The target was a carrier domain-containing protein from Sphingomonadaceae, possibly one domain of a longer chain. Its binding site was an acidic stretch of helices and loops, with a proline and a pair of aromatic residues among the charges.

Target sequence: MTREEVKRVFAEELESIAPEVDLSTVTDSTNIQEYFDLDSMDIYNLLAALHQRLDVDIPDKDASELLTVKTAVDYLLPALRT

Starting antibody Fv: VH: DVQLQESGPGLVKPSQSLSLTCSVTGYSITRGLLWNWIRQFPGNKLEWMGYINVQGTTKYNPSLKNRVSITRDTSKNQFFLKLNSVTAEDTARYYCTRLFRKSDYWGQGTLVTVSA VL: DIVMTQSQKFMSTSVGDRVSITCKASQNIRNFVAWYQQKPGQSPKLLIYSASIRHTGVPDRFTGSGSGTDFTLTINNMKSEDLADYFCQQMNKGSVTFGAGTKLELK

Computed backbone of the complex, before any changes:
Amino acid sequence: MTREEVKRVFAEELESIAPEVDLSTVTDSTNIQEYFDLDSMDIYNLLAALHQRLDVDIPDKDASELLTVKTAVDYLLPALRT
Amino acid sequence: DVQLQESGPGLVKPSQSLSLTCSVTGYSITRGLLWNWIRQFPGNKLEWMGYINVQGTTKYNPSLKNRVSITRDTSKNQFFLKLNSVTAEDTARYYCTRLFRKSDYWGQGTLVTVSA
Amino acid sequence: DIVMTQSQKFMSTSVGDRVSITCKASQNIRNFVAWYQQKPGQSPKLLIYSASIRHTGVPDRFTGSGSGTDFTLTINNMKSEDLADYFCQQMNKGSVTFGAGTKLELK
């Protein structure tokens, strides 16, 4: 998958978690947890959705890597190239 | 504590513009998520008018047909509503709000009457 | 454009009753529904978000249910302080629409 495809998948899954989310209105460095006031359940649901869609195991300890679009794509892209 | 307070003229003549100010205390509008205007008509119907976000991006209710604009002044911690070409049908109580899935903050609302 | 329909504008009830207020969305909105309570002279107040999750401080007698297009707010053991207008609300990428509201009145 390309960087743009991974970004699109991440955006789709995040926007399906919470109704206020519109990633077209934020930058890639915006902290989405703070910006959209996502709680721990929202984050775990996002991890589960990404695991199911991308077949990537994302340990709970790595959840902080998914708090911006930039760091999320940087985390996911290498895991998908294997 | 976060507080929102609406201010502006309570009477506006038809065809003129309605202008309101929301003054926010206890929280920076540059850190708030979606800063909204919502109006409530006689008979209690609520209508979302639009928002301005922390980056200054706006989104509007399409039913308002580009009559609405929302702006902000971050140095005063205020955001503003302008509604052009008003008619008597725009008579309502106008609220500024910070709406979020898990929390809400509302001003007390200000009544605006559109009458000759 | 998503329309939220509350088919009953008024409901007569008594203290101690179970009251159910319905809301129908014009398209599937998952669980992206909130319920608001508004008492006379006050701003609306959030009761339920994500269709079924009570906001902090909301009594257990308020329950939300439904998904997709059909949503219900239920008040068990109605109290006099629950007499108010009730609005359903949907949000989609920050855009908001409300139902027309349902007013609870005493018989």
């Amino acid at each position: 998958m390309t960087r743009e495809e991974v970004k699109r998948v991440f955006a789709e899954e995040l926007e399906s978690i919470a109704p206020e989310v519109d990633l077209s209105t934020v930058t890639d460095s915006t902290n989405i947890q703070e910006y959209f006031d996502l709680d721990s359940m929202d984050i775990y649901n996002l991890l589960a959705a990404l695991h199911q869609r991308l077949d990537v195991d994302i340990p709970d300890k790595d959840a902080s890597e998914l708090l911006t679009v930039k760091t999320a794509v940087d985390y996911l892209l290498p895991a998908l190239r294997t | 504590d976060v507080q929102l307070q609406e201010s502006g003229p309570g009477l506006v003549k038809p065809s003129q513009s309605l202008s309101l100010t929301c003054s926010v205390t206890g929280y920076s509008i540059t850190r708030g998520l979606l800063w909204n205007w919502i109006r409530q008509f006689p008979g209690n119907k609520l209508e979302w008018m639009g928002y301005i976000n922390v980056q200054g991006t706006t989104k509007y209710n399409p039913s308002l047909k580009n009559r609405v604009s929302i702006t902000r002044d971050t140095s005063k911690n205020q955001f503003f509503l302008k509604l052009n070409s008003v008619t008597a049908e725009d008579t309502a109580r106008y609220y500024c709000t910070r709406l979020f899935r898990k929390s809400d903050y509302w001003g007390q609302g200000t009544l605006v009457t559109v009458s000759a | 454009d998503i329309v939220m329909t509350q088919s009953q504008k008024f409901m007569s009830t008594s203290v101690g009753d179970r009251v159910s207020i319905t809301c129908k969305a014009s398209q599937n909105i998952r669980n992206f529904v909130a319920w608001y309570q508004q008492k006379p002279g006050q701003s609306p107040k959030l009761l339920i978000y994500s269709a079924s999750i009570r906001h902090t401080g909301v009594p257990d007698r308020f329950t939300g249910s439904g998904s997709g297009t059909d949503f219900t707010l239920t008040i068990n053991n109605m109290k006099s302080e629950d007499l108010a207008d009730y609005f359903c609300q949907q949000m989609n990428k920050g855009s908001v629409t409300f139902g027309a509201g349902t007013k609870l009145e005493l018989k």

All structures and outcomes here were computed, so they are predictions of binding rather than measurements. Numbering runs sequentially along each chain, with H: marking the antibody's heavy chain, L: its light chain, and no prefix the target. Each mutant was built on the baseline, the best design up to that point, and compared with it.

The first replacement was L to K at position H:33, in CDR-H1, where the leucine rested against F36. The predicted loss was large. No reliable pose emerged, but a charge may have been a poor substitute for that hydrophobic contact in this setting.

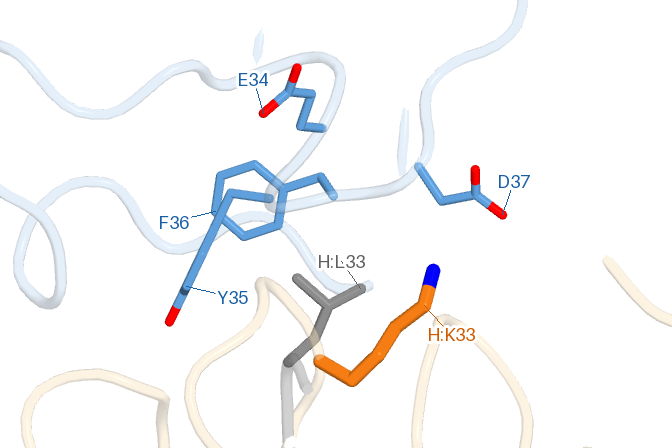
L to K at H:33, overlaid on the baseline pose near E34, Y35, F36 and D37, with the old side chain gray, the new one orange and target residues blue. Only one of the repeated predictions is pictured each time, with dashes for its possible hydrogen bonds; only those that persist from model to model count as bonds in the text.

In CDR-L3, L:M91 lay against P19 and E20. Changing M to F at position L:91 was expected to hurt badly, and the complex could not be modelled with confidence. A rigid ring may not fit where the flexible methionine did.

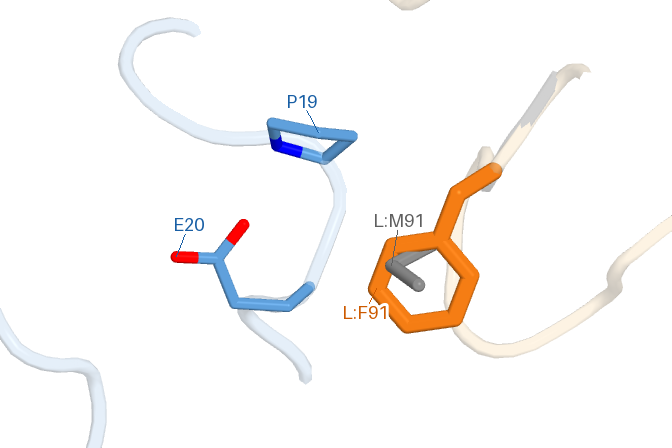
M to F at L:91, overlaid on the baseline pose beside P19 and E20.

The next mutant combined N to Q at position H:53, Q to W at H:55 and G to N at L:94. H:N53 had hydrogen-bonded to Y35, H:Q55 had grazed T25, V26, T27 and T30, and the backbone of L:G94 had bonded to that of P19. This was expected to be a much weaker binder. With no dependable pose, the cause could have been the longer amide, the bulky tryptophan or the loss of glycine's backbone freedom.

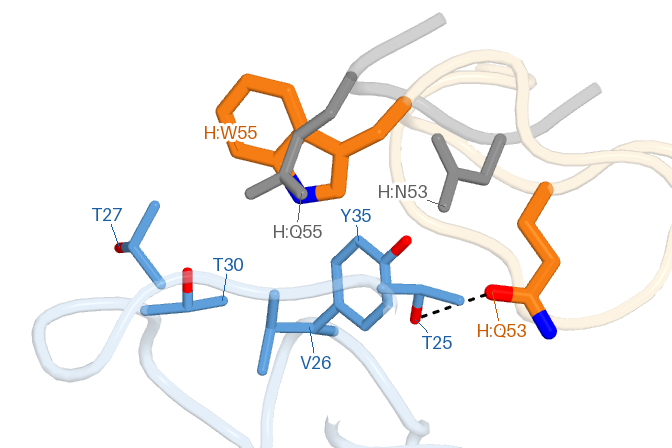
Q to W at H:55 and N to Q at H:53, with T25, V26, T27, T30 and Y35.

N to Q at position H:53 was then joined with K to M at H:102 and F to Y at L:32. The asparagine had bonded to Y35, the lysine had formed salt bridges with D39 and D42, and the phenylalanine had covered I17, A18 and P19. A large predicted loss followed, leaving the pose uncertain. Removing a positive charge beside two aspartates was a plausible cause, though it was not tested alone.

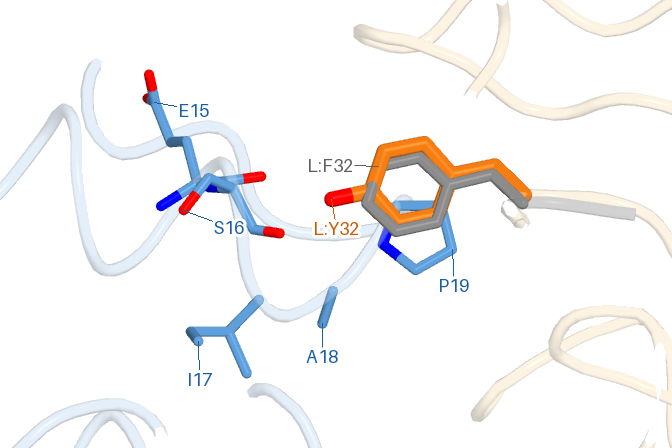
F to Y at L:32, overlaid on the baseline pose along E15 to P19.

Another mutant carried F to H at position H:100, R to I at H:101 and N to Y at L:92. In CDR-H3, H:F100 had leaned on E20 and D37, while H:R101 had touched A18 and P19 and paired with E20 and D42. L:N92 had only brushed P19. Together the replacements were expected to hurt severely. No clear pose was found, and although isoleucine could not keep the arginine's salt bridges, the other changes may have contributed.

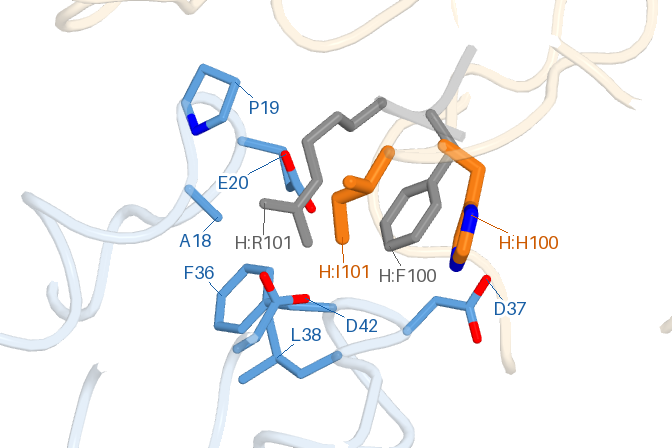
R to I at H:101 and F to H at H:100, overlaid on the baseline pose near P19, E20, D37 and D42.

The same CDR-H3 residues, with the same contacts, were changed by F to L at position H:100 and R to Y at H:101. With them came Y to H at H:51, whose tyrosine had skimmed D22 and T25. The result was a steep predicted loss and no trustworthy pose. Suspicion again fell on the missing arginine charge, without proof.

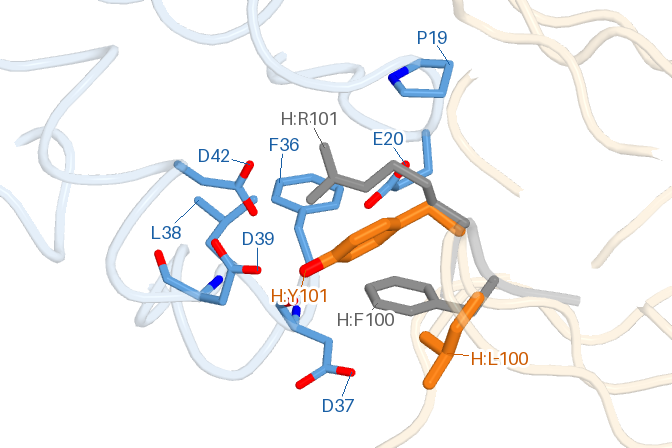
R to Y at H:101 and F to L at H:100, overlaid on the baseline pose near E20, D37, D39 and D42.

F to D at position L:32 replaced the CDR-L1 ring that covered I17, A18 and P19. This mutant was expected to be a far weaker binder and had no settled pose. Aspartate probably gave up nonpolar contact while bringing negative charge to an already acidic surface.

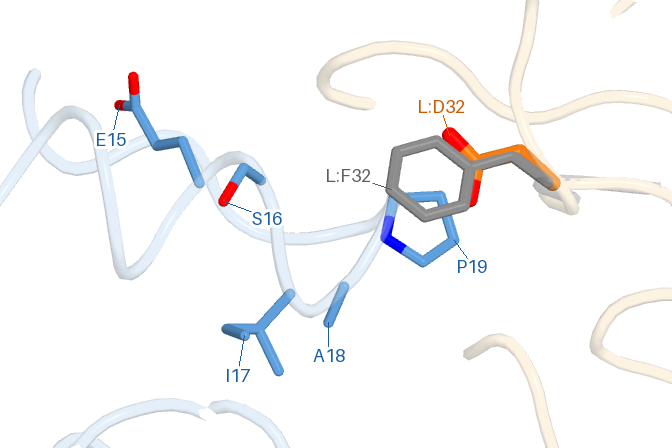
F to D at L:32, overlaid on the baseline pose along E15 to P19.

N to H at position H:53 altered the CDR-H2 residue that hydrogen-bonded to Y35. It brought a predicted gain and became the baseline. The histidine bonded to the backbone of Y35 and also packed against that residue, suggesting the value of a ring that can do both. Elsewhere, H:T57 gained a hydrogen bond to Y35, H:L33 reached E20 and L:K93 settled against E15. H:V54 lost its contact with Y35, H:F100 drew back from E20, and H:K102 lost its salt bridge with D42.

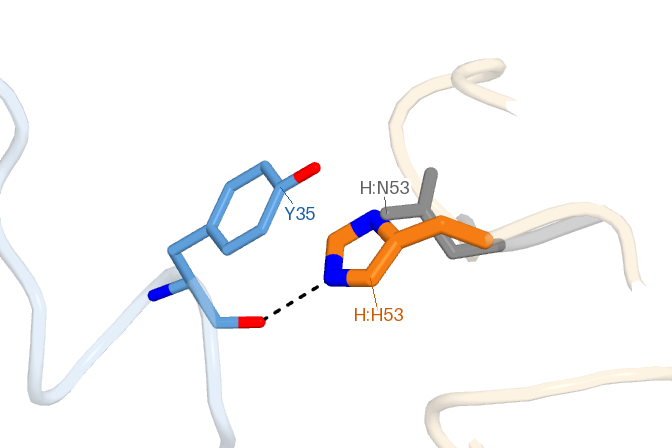
N to H at H:53 beside Y35, with the earlier binder overlaid on the mutant's pose.

M to L at position L:91 revisited the methionine against P19 and E20. Though chemically conservative, it was expected to hurt greatly. There was no reliable pose to explain this, but leucine's branch may have been awkward in a space suited to a slender chain.

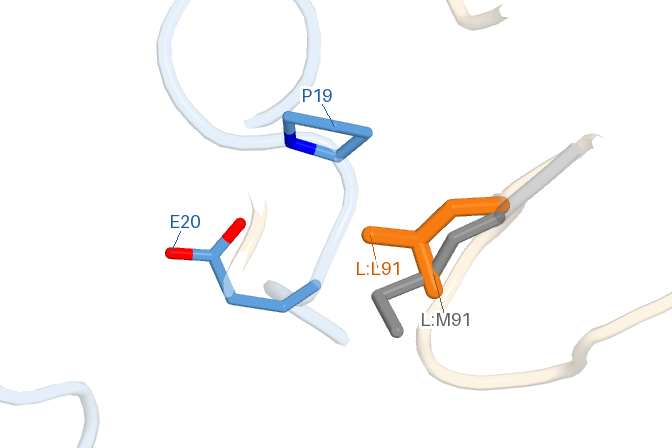
M to L at L:91, with P19 and E20.

The same contact with P19 and E20 was tested by M to R at position L:91. The predicted loss was large, with no convincing pose despite the chance of pairing with E20. Taken together, the replacements here suggested a need for a side chain both unbranched and nonpolar.

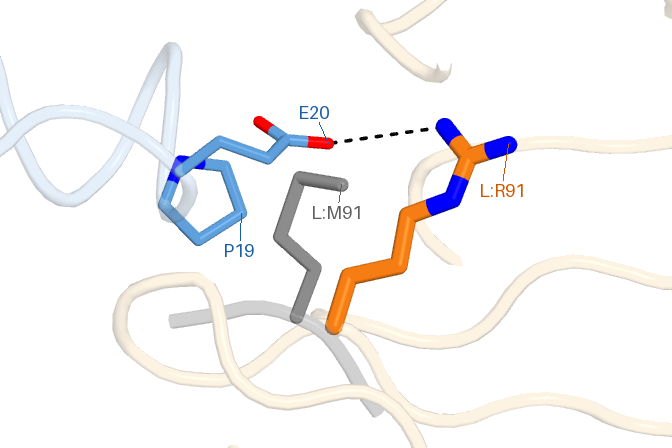
M to R at L:91, with P19 and E20.

K to G at position H:59 changed a CDR-H2 lysine that formed a salt bridge with D22. The mutant was expected to be a weaker binder. Glycine made no lasting contact with the target, and a new contact between L:K93 and V21 apparently did not make up for the missing charge pair.

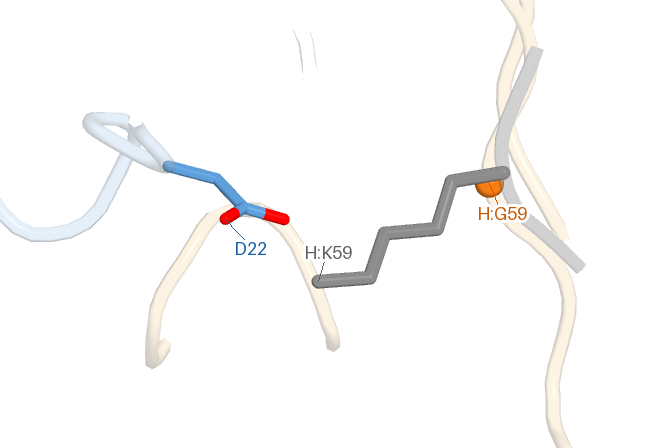
K to G at H:59, with D22.

Nearby, H:T57 hydrogen-bonded to Y35. Replacing T with L at position H:57 gave a predicted loss. The leucine rested on T25 instead, which suggested that the hydroxyl's bond was worth more than this added packing.

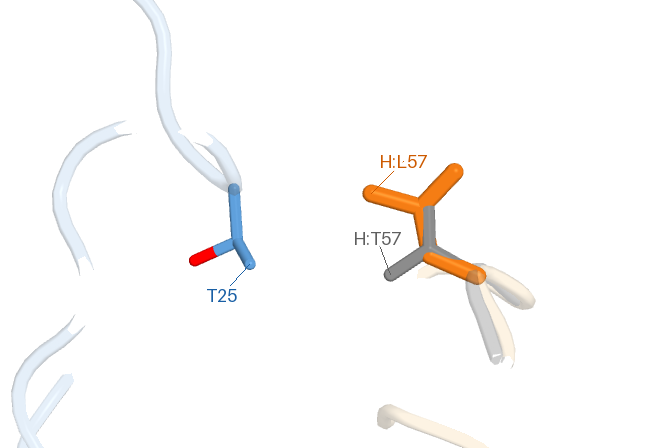
T to L at H:57 beside T25, with the earlier binder overlaid on the mutant's pose.

R to D at position H:101 reversed the charge of a residue that touched P19 and paired with E20 and D42. A much weaker binder was expected, and no pose could be trusted. Repulsion from those two acids was the likely reason. This single replacement also supported the earlier suspicion that the arginine mattered.

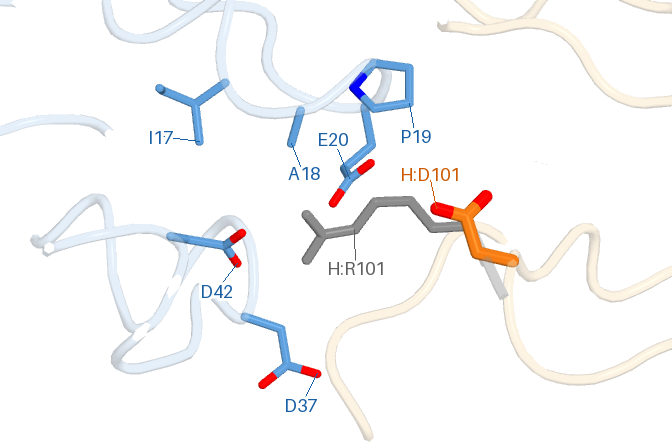
R to D at H:101, overlaid on the baseline pose near P19, E20, D37 and D42.

L to K at position H:33 was tried on the current baseline, where the leucine touched E20 and F36. It was expected to help, and it was carried forward. The lysine hydrogen-bonded to the backbone of E34 and lay along Y35 and D37. Only H:H53 distinguished this mutant from the first one, so the histidine's adjustment of the interface may have given the lysine a suitable place. A replacement's effect can depend on the rest of the design.

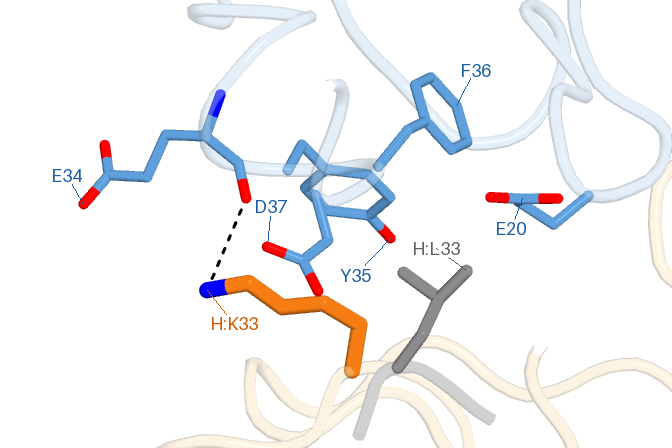
L to K at H:33, with E20, E34, Y35, F36 and D37.

A further mutant combined R to K at position H:31, Q to E at H:55 and F to K at H:100. H:R31 had no persistent target contact, H:Q55 by now rested on Y35, and H:F100 only grazed E20 and D37. This was expected to be a stronger binder, and all three replacements were kept. H:K100 formed a salt bridge with D37 and a hydrogen bond to its backbone, H:E55 stayed on Y35, and H:K31 brushed D37. H:R101 gained a bond to the backbone of I17 and contact with A18, which L:F32 no longer touched. The new charge pair was an appealing explanation, but no replacement was isolated.

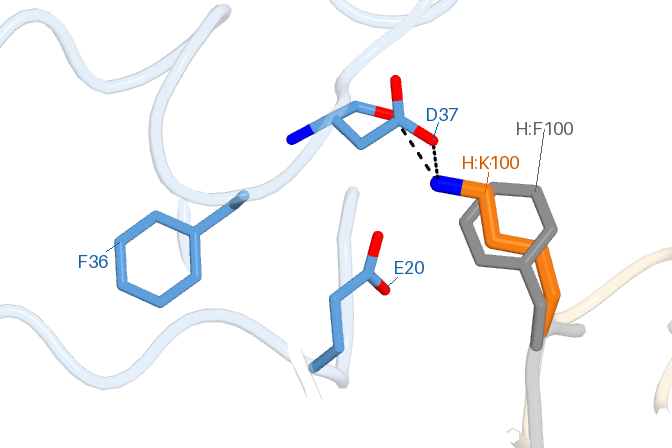
F to K at H:100, with E20, F36 and D37.

That mutant was the best overall, carrying H:K31, H:K33, H:H53, H:E55 and H:K100 with an unchanged light chain. It was expected to be a far stronger binder than the start, although its modelled interface was only moderately certain.

Final design: VH: DVQLQESGPGLVKPSQSLSLTCSVTGYSITKGKLWNWIRQFPGNKLEWMGYIHVEGTTKYNPSLKNRVSITRDTSKNQFFLKLNSVTAEDTARYYCTRLKRKSDYWGQGTLVTVSA VL: DIVMTQSQKFMSTSVGDRVSITCKASQNIRNFVAWYQQKPGQSPKLLIYSASIRHTGVPDRFTGSGSGTDFTLTINNMKSEDLADYFCQQMNKGSVTFGAGTKLELK

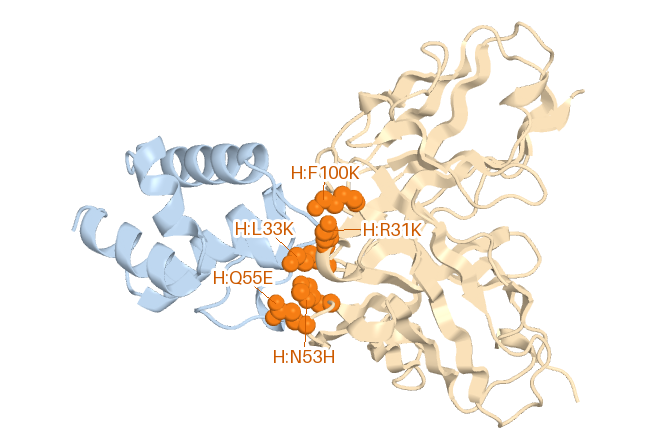
The final complex, with the target pale blue, the binder pale orange and side chains that differ from the start as orange spheres.

The predictions favored positive side chains placed against the target's acids. H:R101 paired with E20 and D42, H:K59 with D22, H:R98 and H:K100 with D37, H:K102 with D39, and L:K93 with E15. Around Y35 they favored a hydrogen-bonding ring at H:53, a hydroxyl at H:57 and, once the histidine was present, lysine at H:33. The patch around P19 suited an aromatic ring at L:32 and methionine at L:91, with L:K93 and L:G94 holding the proline through backbone bonds. The predictions argued against acids at H:101 or L:32, removing the charge at H:59, trading the H:57 hydroxyl for a hydrophobic group, and putting branched, aromatic or charged side chains at L:91.